Student: What surface does this minibinder cover on its target, the viral A-type inclusion protein from Spirosomataceae?

The target, possibly one domain of the protein: MKNLLCTIAIACAVIACGPAPKTDETKTPGSPLDKAEMAVMAVHDETMPQIETMLKLKKQVNARIMKLDSLAGTPAEKIRADEEQAQGRLIVRHLTEADSLMMSWMSGYKGDTLKKLPEADALRYLDGQQKKVDDVKSKINQSIQQANAYLRQ

The 66-residue starting binder: SEREERIRTQIYELLELIFPLKRTYKAIMGSGKLSEEEAKKLKEEYFKTKKEIEDGVDELFKKLAQ

Structure prediction before any mutation:
């Protein structure tokens, strides 16, 4: 706890005390390495708002699963409710897995090591990261689409 | 569960600190305006802070897995 509070205070001080750098005036934005890293980060930045959407959808699907527990009537109705609950649990699992992929990607991204590598190795690393973050985006989009389809049926 | 979602929120909050911390560090270090002593101190504080964040994230992942 004290370490987390100290970490937050230091991060805030660095952000607050630093100059307000604007990227449109920097002198080095054209290097191949910078461009590749910016492309990877652009996918991350555009995908992050969807994390809130996934949380809302997960809550809605779980609420439907809970409601189905209370609606059992005839044997046929119970069979349909069981099937819809199983589908809902799969949707929740896909949302959770997609969310975990983003957290895992963010935790595993080793941007600090790029300057220590030969340029070819750094570009190869960023190419791999581009593929990983694109896959994370794809999984998030698919999980949202599947959840929306489930909730609208 | 509420516990699970709270832990996930804490993980995202910590991970989101790493990216602006790195951008600020790179901008200040690349400015050429720091003395050798100031650059050394900033580098030490950056890597210390980053390690603390990463350790906190690892601990939260362990709690999430329970």
């Amino acid at each position: 706890m004290k370490n987390l509070l100290c970490t937050i205070a230091i991060a805030c001080a660095v952000i607050a005390c630093g100059p307000a750098p604007k990227t449109d005036e920097t002198k080095t934005p054209g290097s191949p390495l910078d461009k590749a890293e910016m492309a990877v980060m652009a996918v991350h930045d555009e995908t992050m708002p969807q994390i809130e959407t996934m949380l809302k959808l997960k809550k809605q699907v779980n609420a439907r699963i809970m409601k189905l527990d209370s609606l059992a009537g005839t044997p046929a109705e119970k069979i349909r409710a069981d099937e819809e609950q199983a589908q809902g649990r799969l949707i929740v699992r896909h949302l959770t897995e997609a969310d975990s992929l983003m957290m895992s990607w963010m935790s595993g991204y080793k941007g600090d090591t790029l300057k220590k590598l030969p340029e070819a190795d750094a570009l190869r690393y960023l190419d791999g990261q581009q593929k990983k973050v694109d896959d994370v985006k794809s999984k998030i989009n698919q999980s949202i689409q599947q959840a929306n389809a489930y909730l609208r049926q | 569960s509420e516990r699970e979602e709270r832990i996930r929120t804490q993980i995202y909050e910590l991970l989101e600190l790493i990216f602006p911390l790195k951008r600020t560090y790179k901008a200040i270090m690349g400015s050429g305006k720091l003395s050798e002593e100031e650059a050394k101190k900033l580098k030490e504080e950056y890597f210390k802070t980053k390690k603390e964040i990463e350790d906190g994230v690892d601990e939260l992942f362990k709690k999430l897995a329970q």

Tutor: It covers a mostly helical, methionine-rich surface with charged residues around it. The binder's first helix makes most of the contacts, and its second adds a few. Nothing here is measured: the structures and all effects on binding are a model's predictions.

Student: Each mutant is compared with the parent sequence, the best design so far. What does mutating the binder's Gly30 to Ala do?

Tutor: Gly30, in the first helix, has no lasting contact with the target. The mutation is predicted to be harmless but no help, so the parent sequence stays. Alanine generally suits helices better, but it finds no steady partner either.

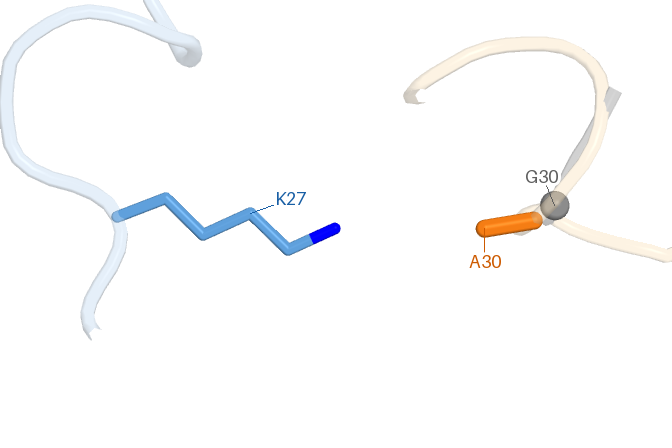
Gly30 to Ala near target Lys27, with the old residue in gray, the new in orange and the target in blue. Dashes in these pictures mark polar contacts in a single prediction; a bond that most other predictions lack is treated as absent in the text.

Student: What about Leu15 to Met with Phe19 to Asp?

Tutor: In the first helix, Leu15 rests on target Met103, Met106 and Ser107, and Phe19 on target His44, Trp105 and Met106. The pair is predicted to weaken binding and is dropped. No reliable bound structure emerges. Putting a charge against that largely nonpolar surface is probably costly, though the two effects cannot be separated.

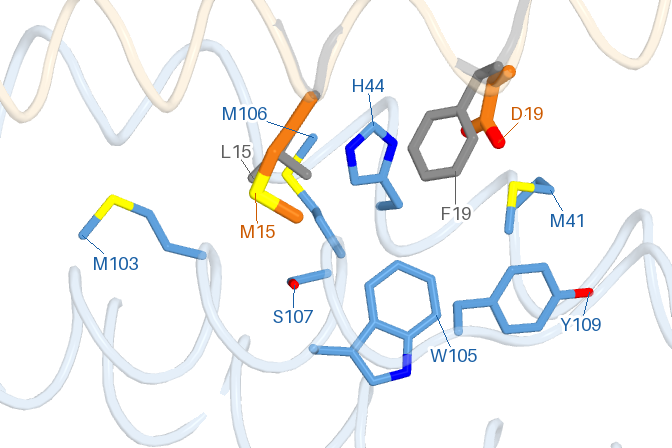
Leu15 to Met and Phe19 to Asp, overlaid on the parent pose, with target residues including His44, Met103, Trp105 and Met106.

Student: And Leu21 to Val?

Tutor: Leu21 lies in the first helix without steadily touching the target. The mutant scores below the parent sequence, and its placement is uncertain. Contacts don't explain this, though valine's branching near the backbone may unsettle the helix.

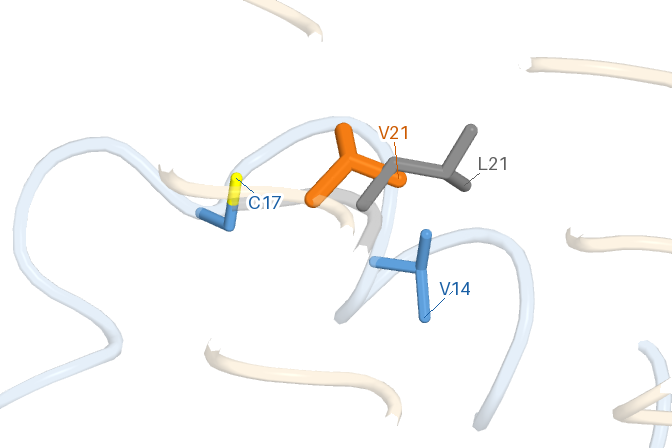
Leu21 to Val, with target Val14 and Cys17.

Student: How does Glu5 to Val fare?

Tutor: Glu5, early in the first helix, forms a salt bridge with target Lys58. The mutation is predicted to diminish binding, so glutamate stays. The docking is unclear, but valine may be too short to replace the bridge with useful packing.

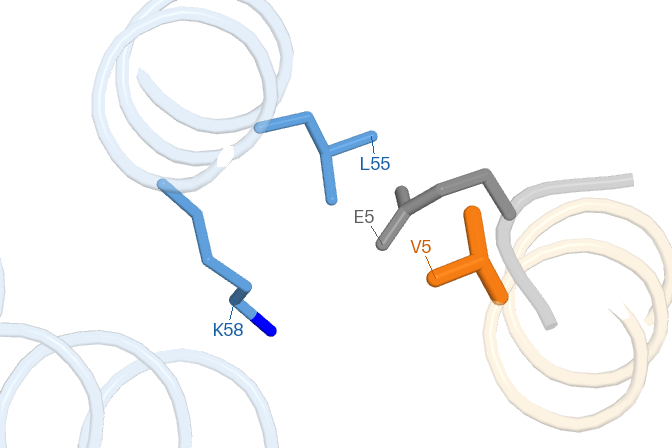
Glu5 to Val beside target Leu55 and Lys58.

Student: Suppose we combine Arg8 to Pro and Lys26 to Leu?

Tutor: Both are in the first helix. Arg8 pairs with target Asp99 and leans on Met103, though it sits near the like charge of target Lys58. Lys26 pairs with target Glu37. The combination is predicted to be harmful and is discarded. There is no dependable pose, but neither replacement can form a salt bridge, and proline may distort the helix.

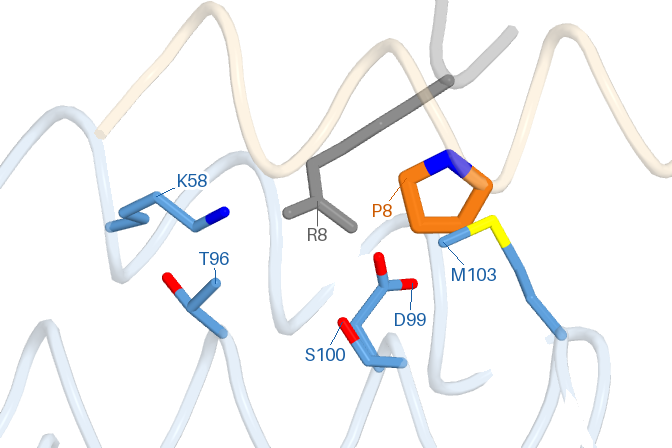
Arg8 to Pro, overlaid on the parent pose, with target residues including Lys58, Asp99 and Met103.

Student: What happens with Glu16 to Arg and Arg23 to Ser?

Tutor: Along the same helix, Glu16 lies against target Met48, and Arg23 makes a salt bridge to target Asp45. This mutant is predicted to bind worse, leaving the parent sequence in place. It cannot be positioned with confidence. Losing the bridge could matter, as could a poor fit for the new arginine.

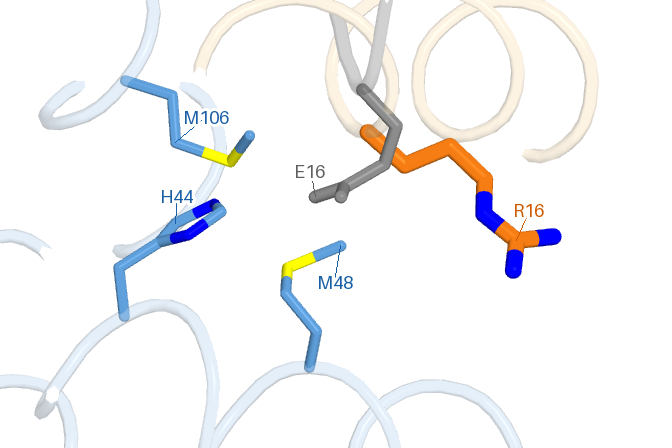
Glu16 to Arg, with target His44, Met48 and Met106.

Student: What about Tyr12 to Phe?

Tutor: Tyr12, in the first helix, sits among target Met48, Ile51, Asp99, Met103 and Met106, hydrogen bonding to the side chain and backbone of Asp99. The mutation is predicted to strengthen binding, and this becomes the parent sequence. Phe12 keeps those neighbors and adds target Met102. The binder shifts, so that its Glu5 lies against target Leu55 and Lys58 and its Arg8 hydrogen bonds to the backbone of target Thr96. Removing the hydroxyl probably lets the ring settle better into a mostly nonpolar pocket, outweighing the lost hydrogen bonds.

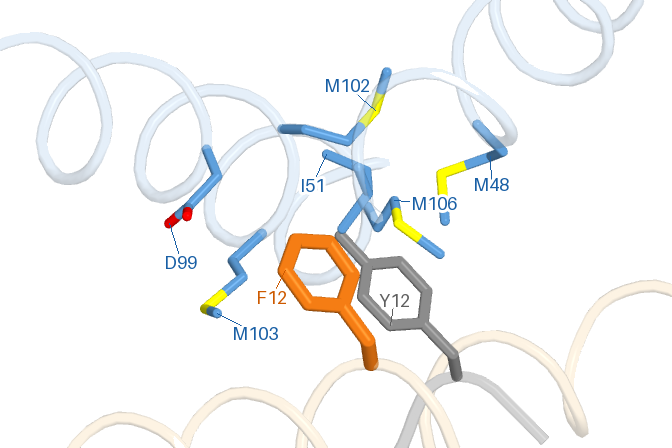
Tyr12 to Phe among target Met48, Ile51, Asp99, Met102, Met103 and Met106.

Student: And Phe12 to Val together with Thr24 to Leu?

Tutor: Phe12 occupies that pocket, while Thr24, farther along the helix, touches target Ile15. The mutant scores far below the parent sequence and has no trustworthy pose. Valine probably leaves much of the pocket empty, although Leu24 may share the blame.

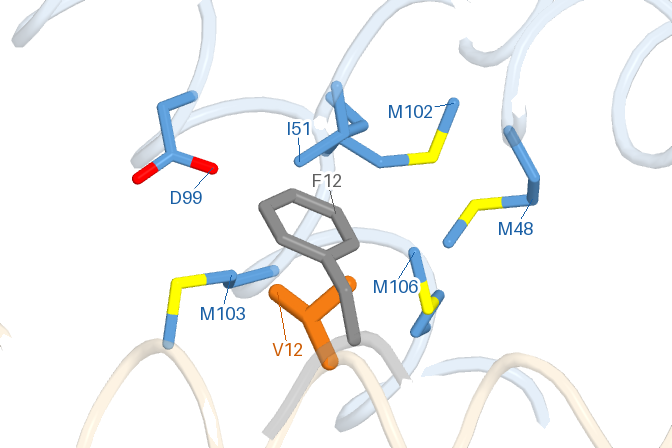
Phe12 to Val, with target residues including Met48, Ile51, Met102 and Met106.

Student: Does Lys43 to Glu change anything?

Tutor: Lys43, in the second helix, has no regular partner on the target. Predicted binding is about the same, so lysine stays. Glutamate finds no partner either, which may explain why reversing the charge is tolerated, even though binder Arg8 loses its hydrogen bond to target Thr96.

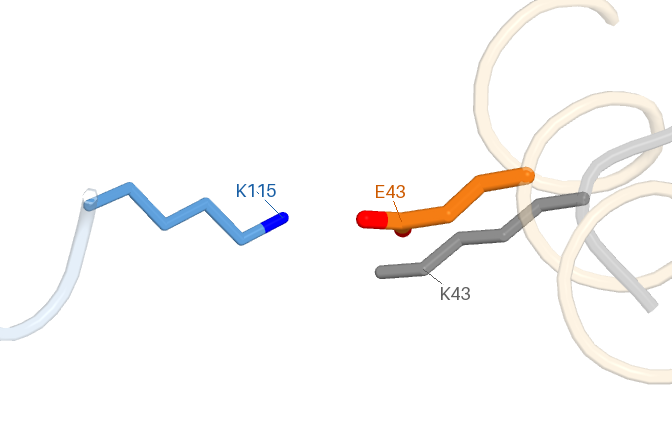
Lys43 to Glu, with target Lys115.

Student: How about Glu5 to Gln?

Tutor: Glu5 now lies along target Leu55 and Lys58 and keeps its salt bridge to the lysine. The mutation is predicted to weaken binding and is not kept. Gln5 only grazes those residues, binder Arg8 loses its bond to target Thr96, and binder Phe61 leaves target Met103. Glutamine seems to give up the charge attraction without offering packing in return.

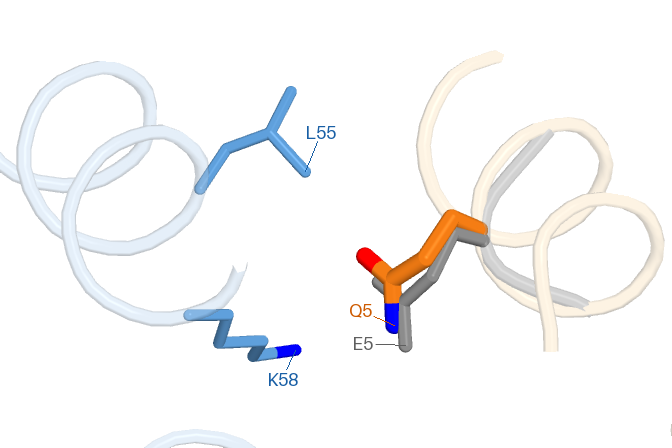
Glu5 to Gln beside target Leu55 and Lys58, with the parent binder overlaid on the new pose.

Student: What do Lys22 to Tyr and Thr49 to Ile do together?

Tutor: Lys22, in the first helix, forms salt bridges with target Glu37 and Asp112. Thr49, in the second, hydrogen bonds to target Thr7. The pair is predicted to boost binding greatly, and both enter the parent sequence. Tyr22 lies against target Glu37, Met41, Gly111 and Asp112, hydrogen bonding to Glu37 and the backbone of Gly111. Ile49 just brushes target Ala11. Binder Phe19 also gains contact with target Tyr109, and binder Lys26 a salt bridge to target Asp34. Tyrosine's mix of a broad ring and a polar tip may suit this site, but neither mutation appears alone, so the credit belongs to the pair.

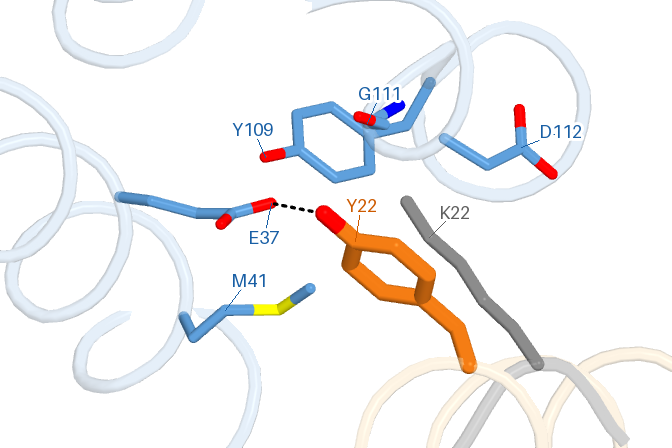
Lys22 to Tyr among target Glu37, Met41, Tyr109, Gly111 and Asp112.

Student: And Pro20 to Lys?

Tutor: Pro20 sits within the first helix and makes no persistent target contact. The mutation is predicted to be helpful and joins the parent sequence. Lys20 has no steady contact either, so the reason may lie within the binder. Proline lacks the backbone hydrogen needed for helical hydrogen bonding, and replacing it may steady the stretch carrying Phe19 and Tyr22.

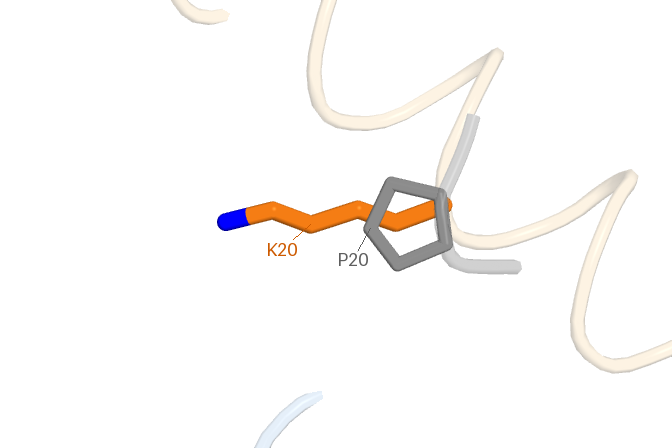
Pro20 to Lys, with no target residue near enough to draw.

Student: What comes of Glu52 to Ile?

Tutor: Glu52, in the second helix, makes only glancing contact with target Leu4. The mutant scores about level with the parent sequence and is not adopted. Ile52 rests on target Thr7, a contact that apparently adds little.

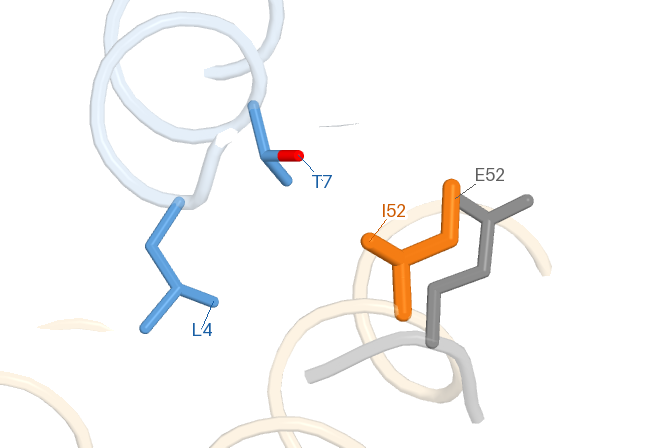
Glu52 to Ile, with target Leu4 and Thr7.

Student: What about Phe12 to Asn with Leu15 to Lys?

Tutor: Phe12 fills the methionine-lined pocket, and Leu15 covers target Met103, Met106 and Ser107 beside it. This mutant is predicted to bind far worse and is dropped. No convincing complex emerges. A small polar residue and a charged one are probably poor partners for the methionines, though their separate costs are unknown.

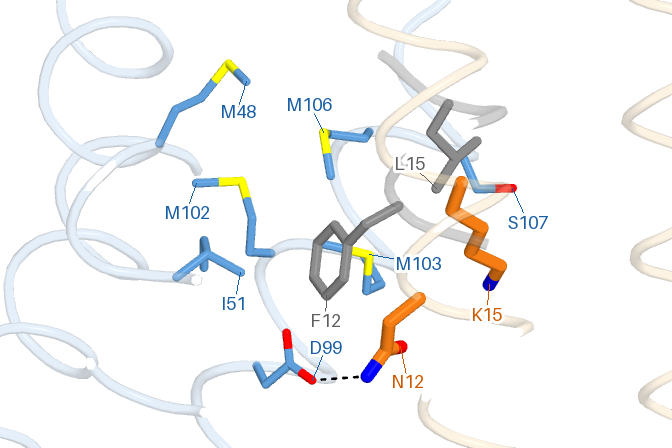
Phe12 to Asn and Leu15 to Lys, with target residues including Met48, Met103, Met106 and Ser107.

Student: How does Phe19 to Val fare?

Tutor: Phe19 now touches target Met41, His44, Trp105, Met106 and Tyr109. The mutation is predicted to diminish binding sharply, so phenylalanine stays. The mutant's placement is unresolved, but this single change shows that the position matters. Being nonpolar seems insufficient, probably because valine cannot span the surface that the ring covers.

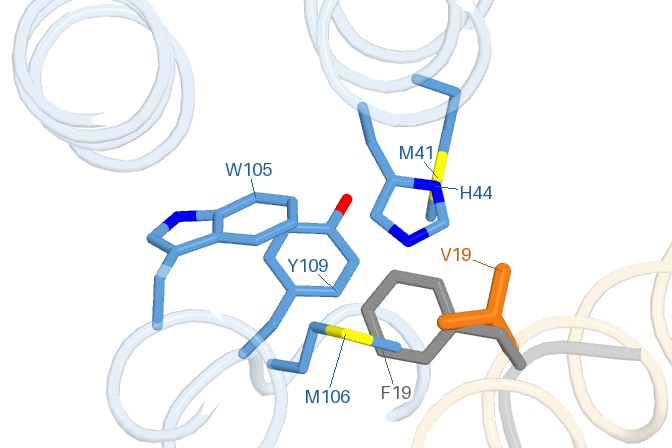
Phe19 to Val, overlaid on the parent pose, with target Met41, His44, Trp105, Met106 and Tyr109.

Student: And Leu17 to Val?

Tutor: Leu17, in the first helix, leans on target Ile8. The mutation is predicted to be harmless, with no gain to carry forward. Val17 only skims target Ala11, suggesting that the leucine's contact is dispensable.

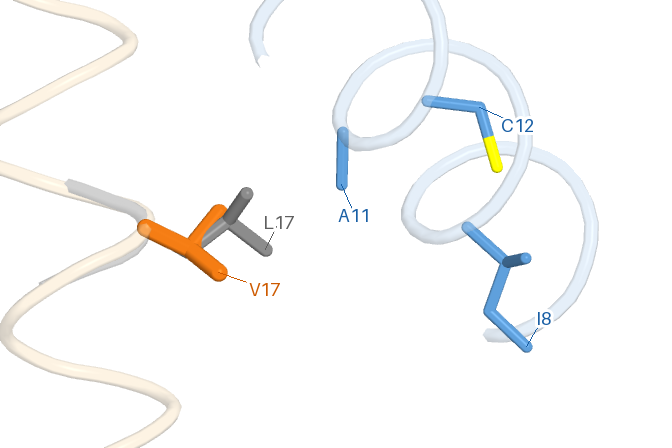
Leu17 to Val, with target Ile8, Ala11 and Cys12.

Student: What does Glu5 to Leu do?

Tutor: Glu5 touches target Leu55 and forms its bridge with Lys58, but also lies near the like charge of target Asp99. Predicted binding is essentially unchanged, and glutamate stays. Leu5 lies against target Leu55, Lys58 and Lys59, while binder Arg8 loses its bond to target Thr96. Leucine's packing may repay the lost bridge in a way that shorter valine and polar glutamine cannot, although those mutants have different parent sequences.

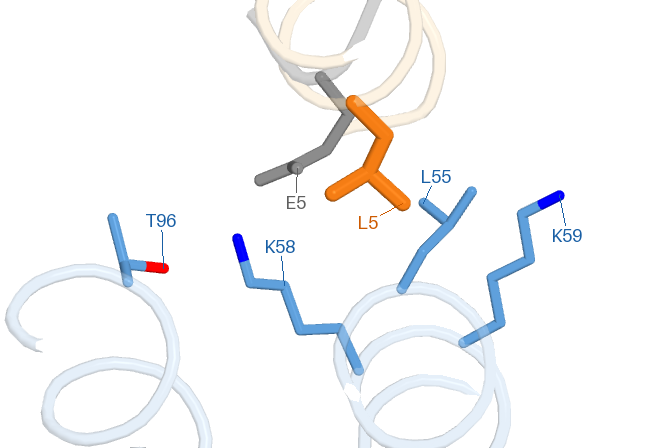
Glu5 to Leu, with target Leu55, Lys58, Lys59 and Thr96.

Student: Which design comes out best overall?

Tutor: The one carrying Tyr12 to Phe, Pro20 to Lys, Lys22 to Tyr and Thr49 to Ile. It is predicted to bind far better than the starting binder, and its interface is modelled with confidence.

Its sequence is: SEREERIRTQIFELLELIFKLYRTYKAIMGSGKLSEEEAKKLKEEYFKIKKEIEDGVDELFKKLAQ

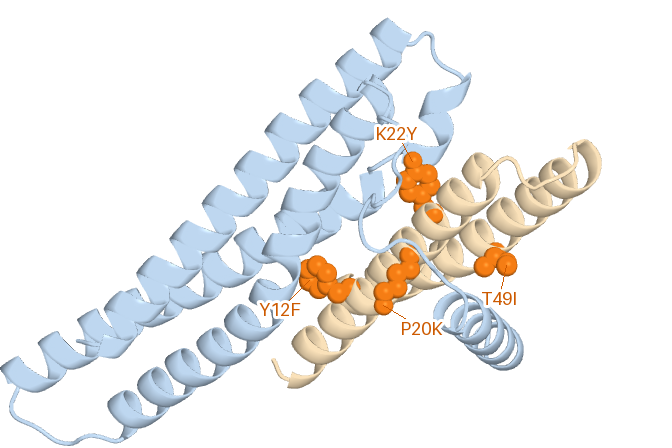
The whole final complex, with the target in pale blue, the binder in pale orange and the side chains that differ from the start as orange spheres.

Student: So what does this target want from a binder?

Tutor: The predictions favor a helix that lays large nonpolar side chains on the target's methionines. Binder position 12 does best with phenylalanine among the residues tried, and position 19 strongly prefers phenylalanine to valine. Leu15 sits between them, and binder Ile11 and Phe61 help cover target Met103. Tyrosine at binder position 22 offers packing and hydrogen bonds around target Glu37 and Gly111, though its benefit is seen only alongside Ile49.

Around that core, the favored design matches the target's acidic residues with basic ones: binder Arg8 meets target Asp99, Arg23 meets Asp45, Lys26 meets Asp34 and Glu37, and Lys50 meets Asp112. None of these binder residues is mutated alone, so their individual worth is uncertain. Binder position 5 accepts either glutamate for a salt bridge or leucine for packing.

The predictions argue against small, polar or charged replacements in the nonpolar core, proline within the first helix, valine at binder position 21, and giving up a salt bridge with nothing to take its place.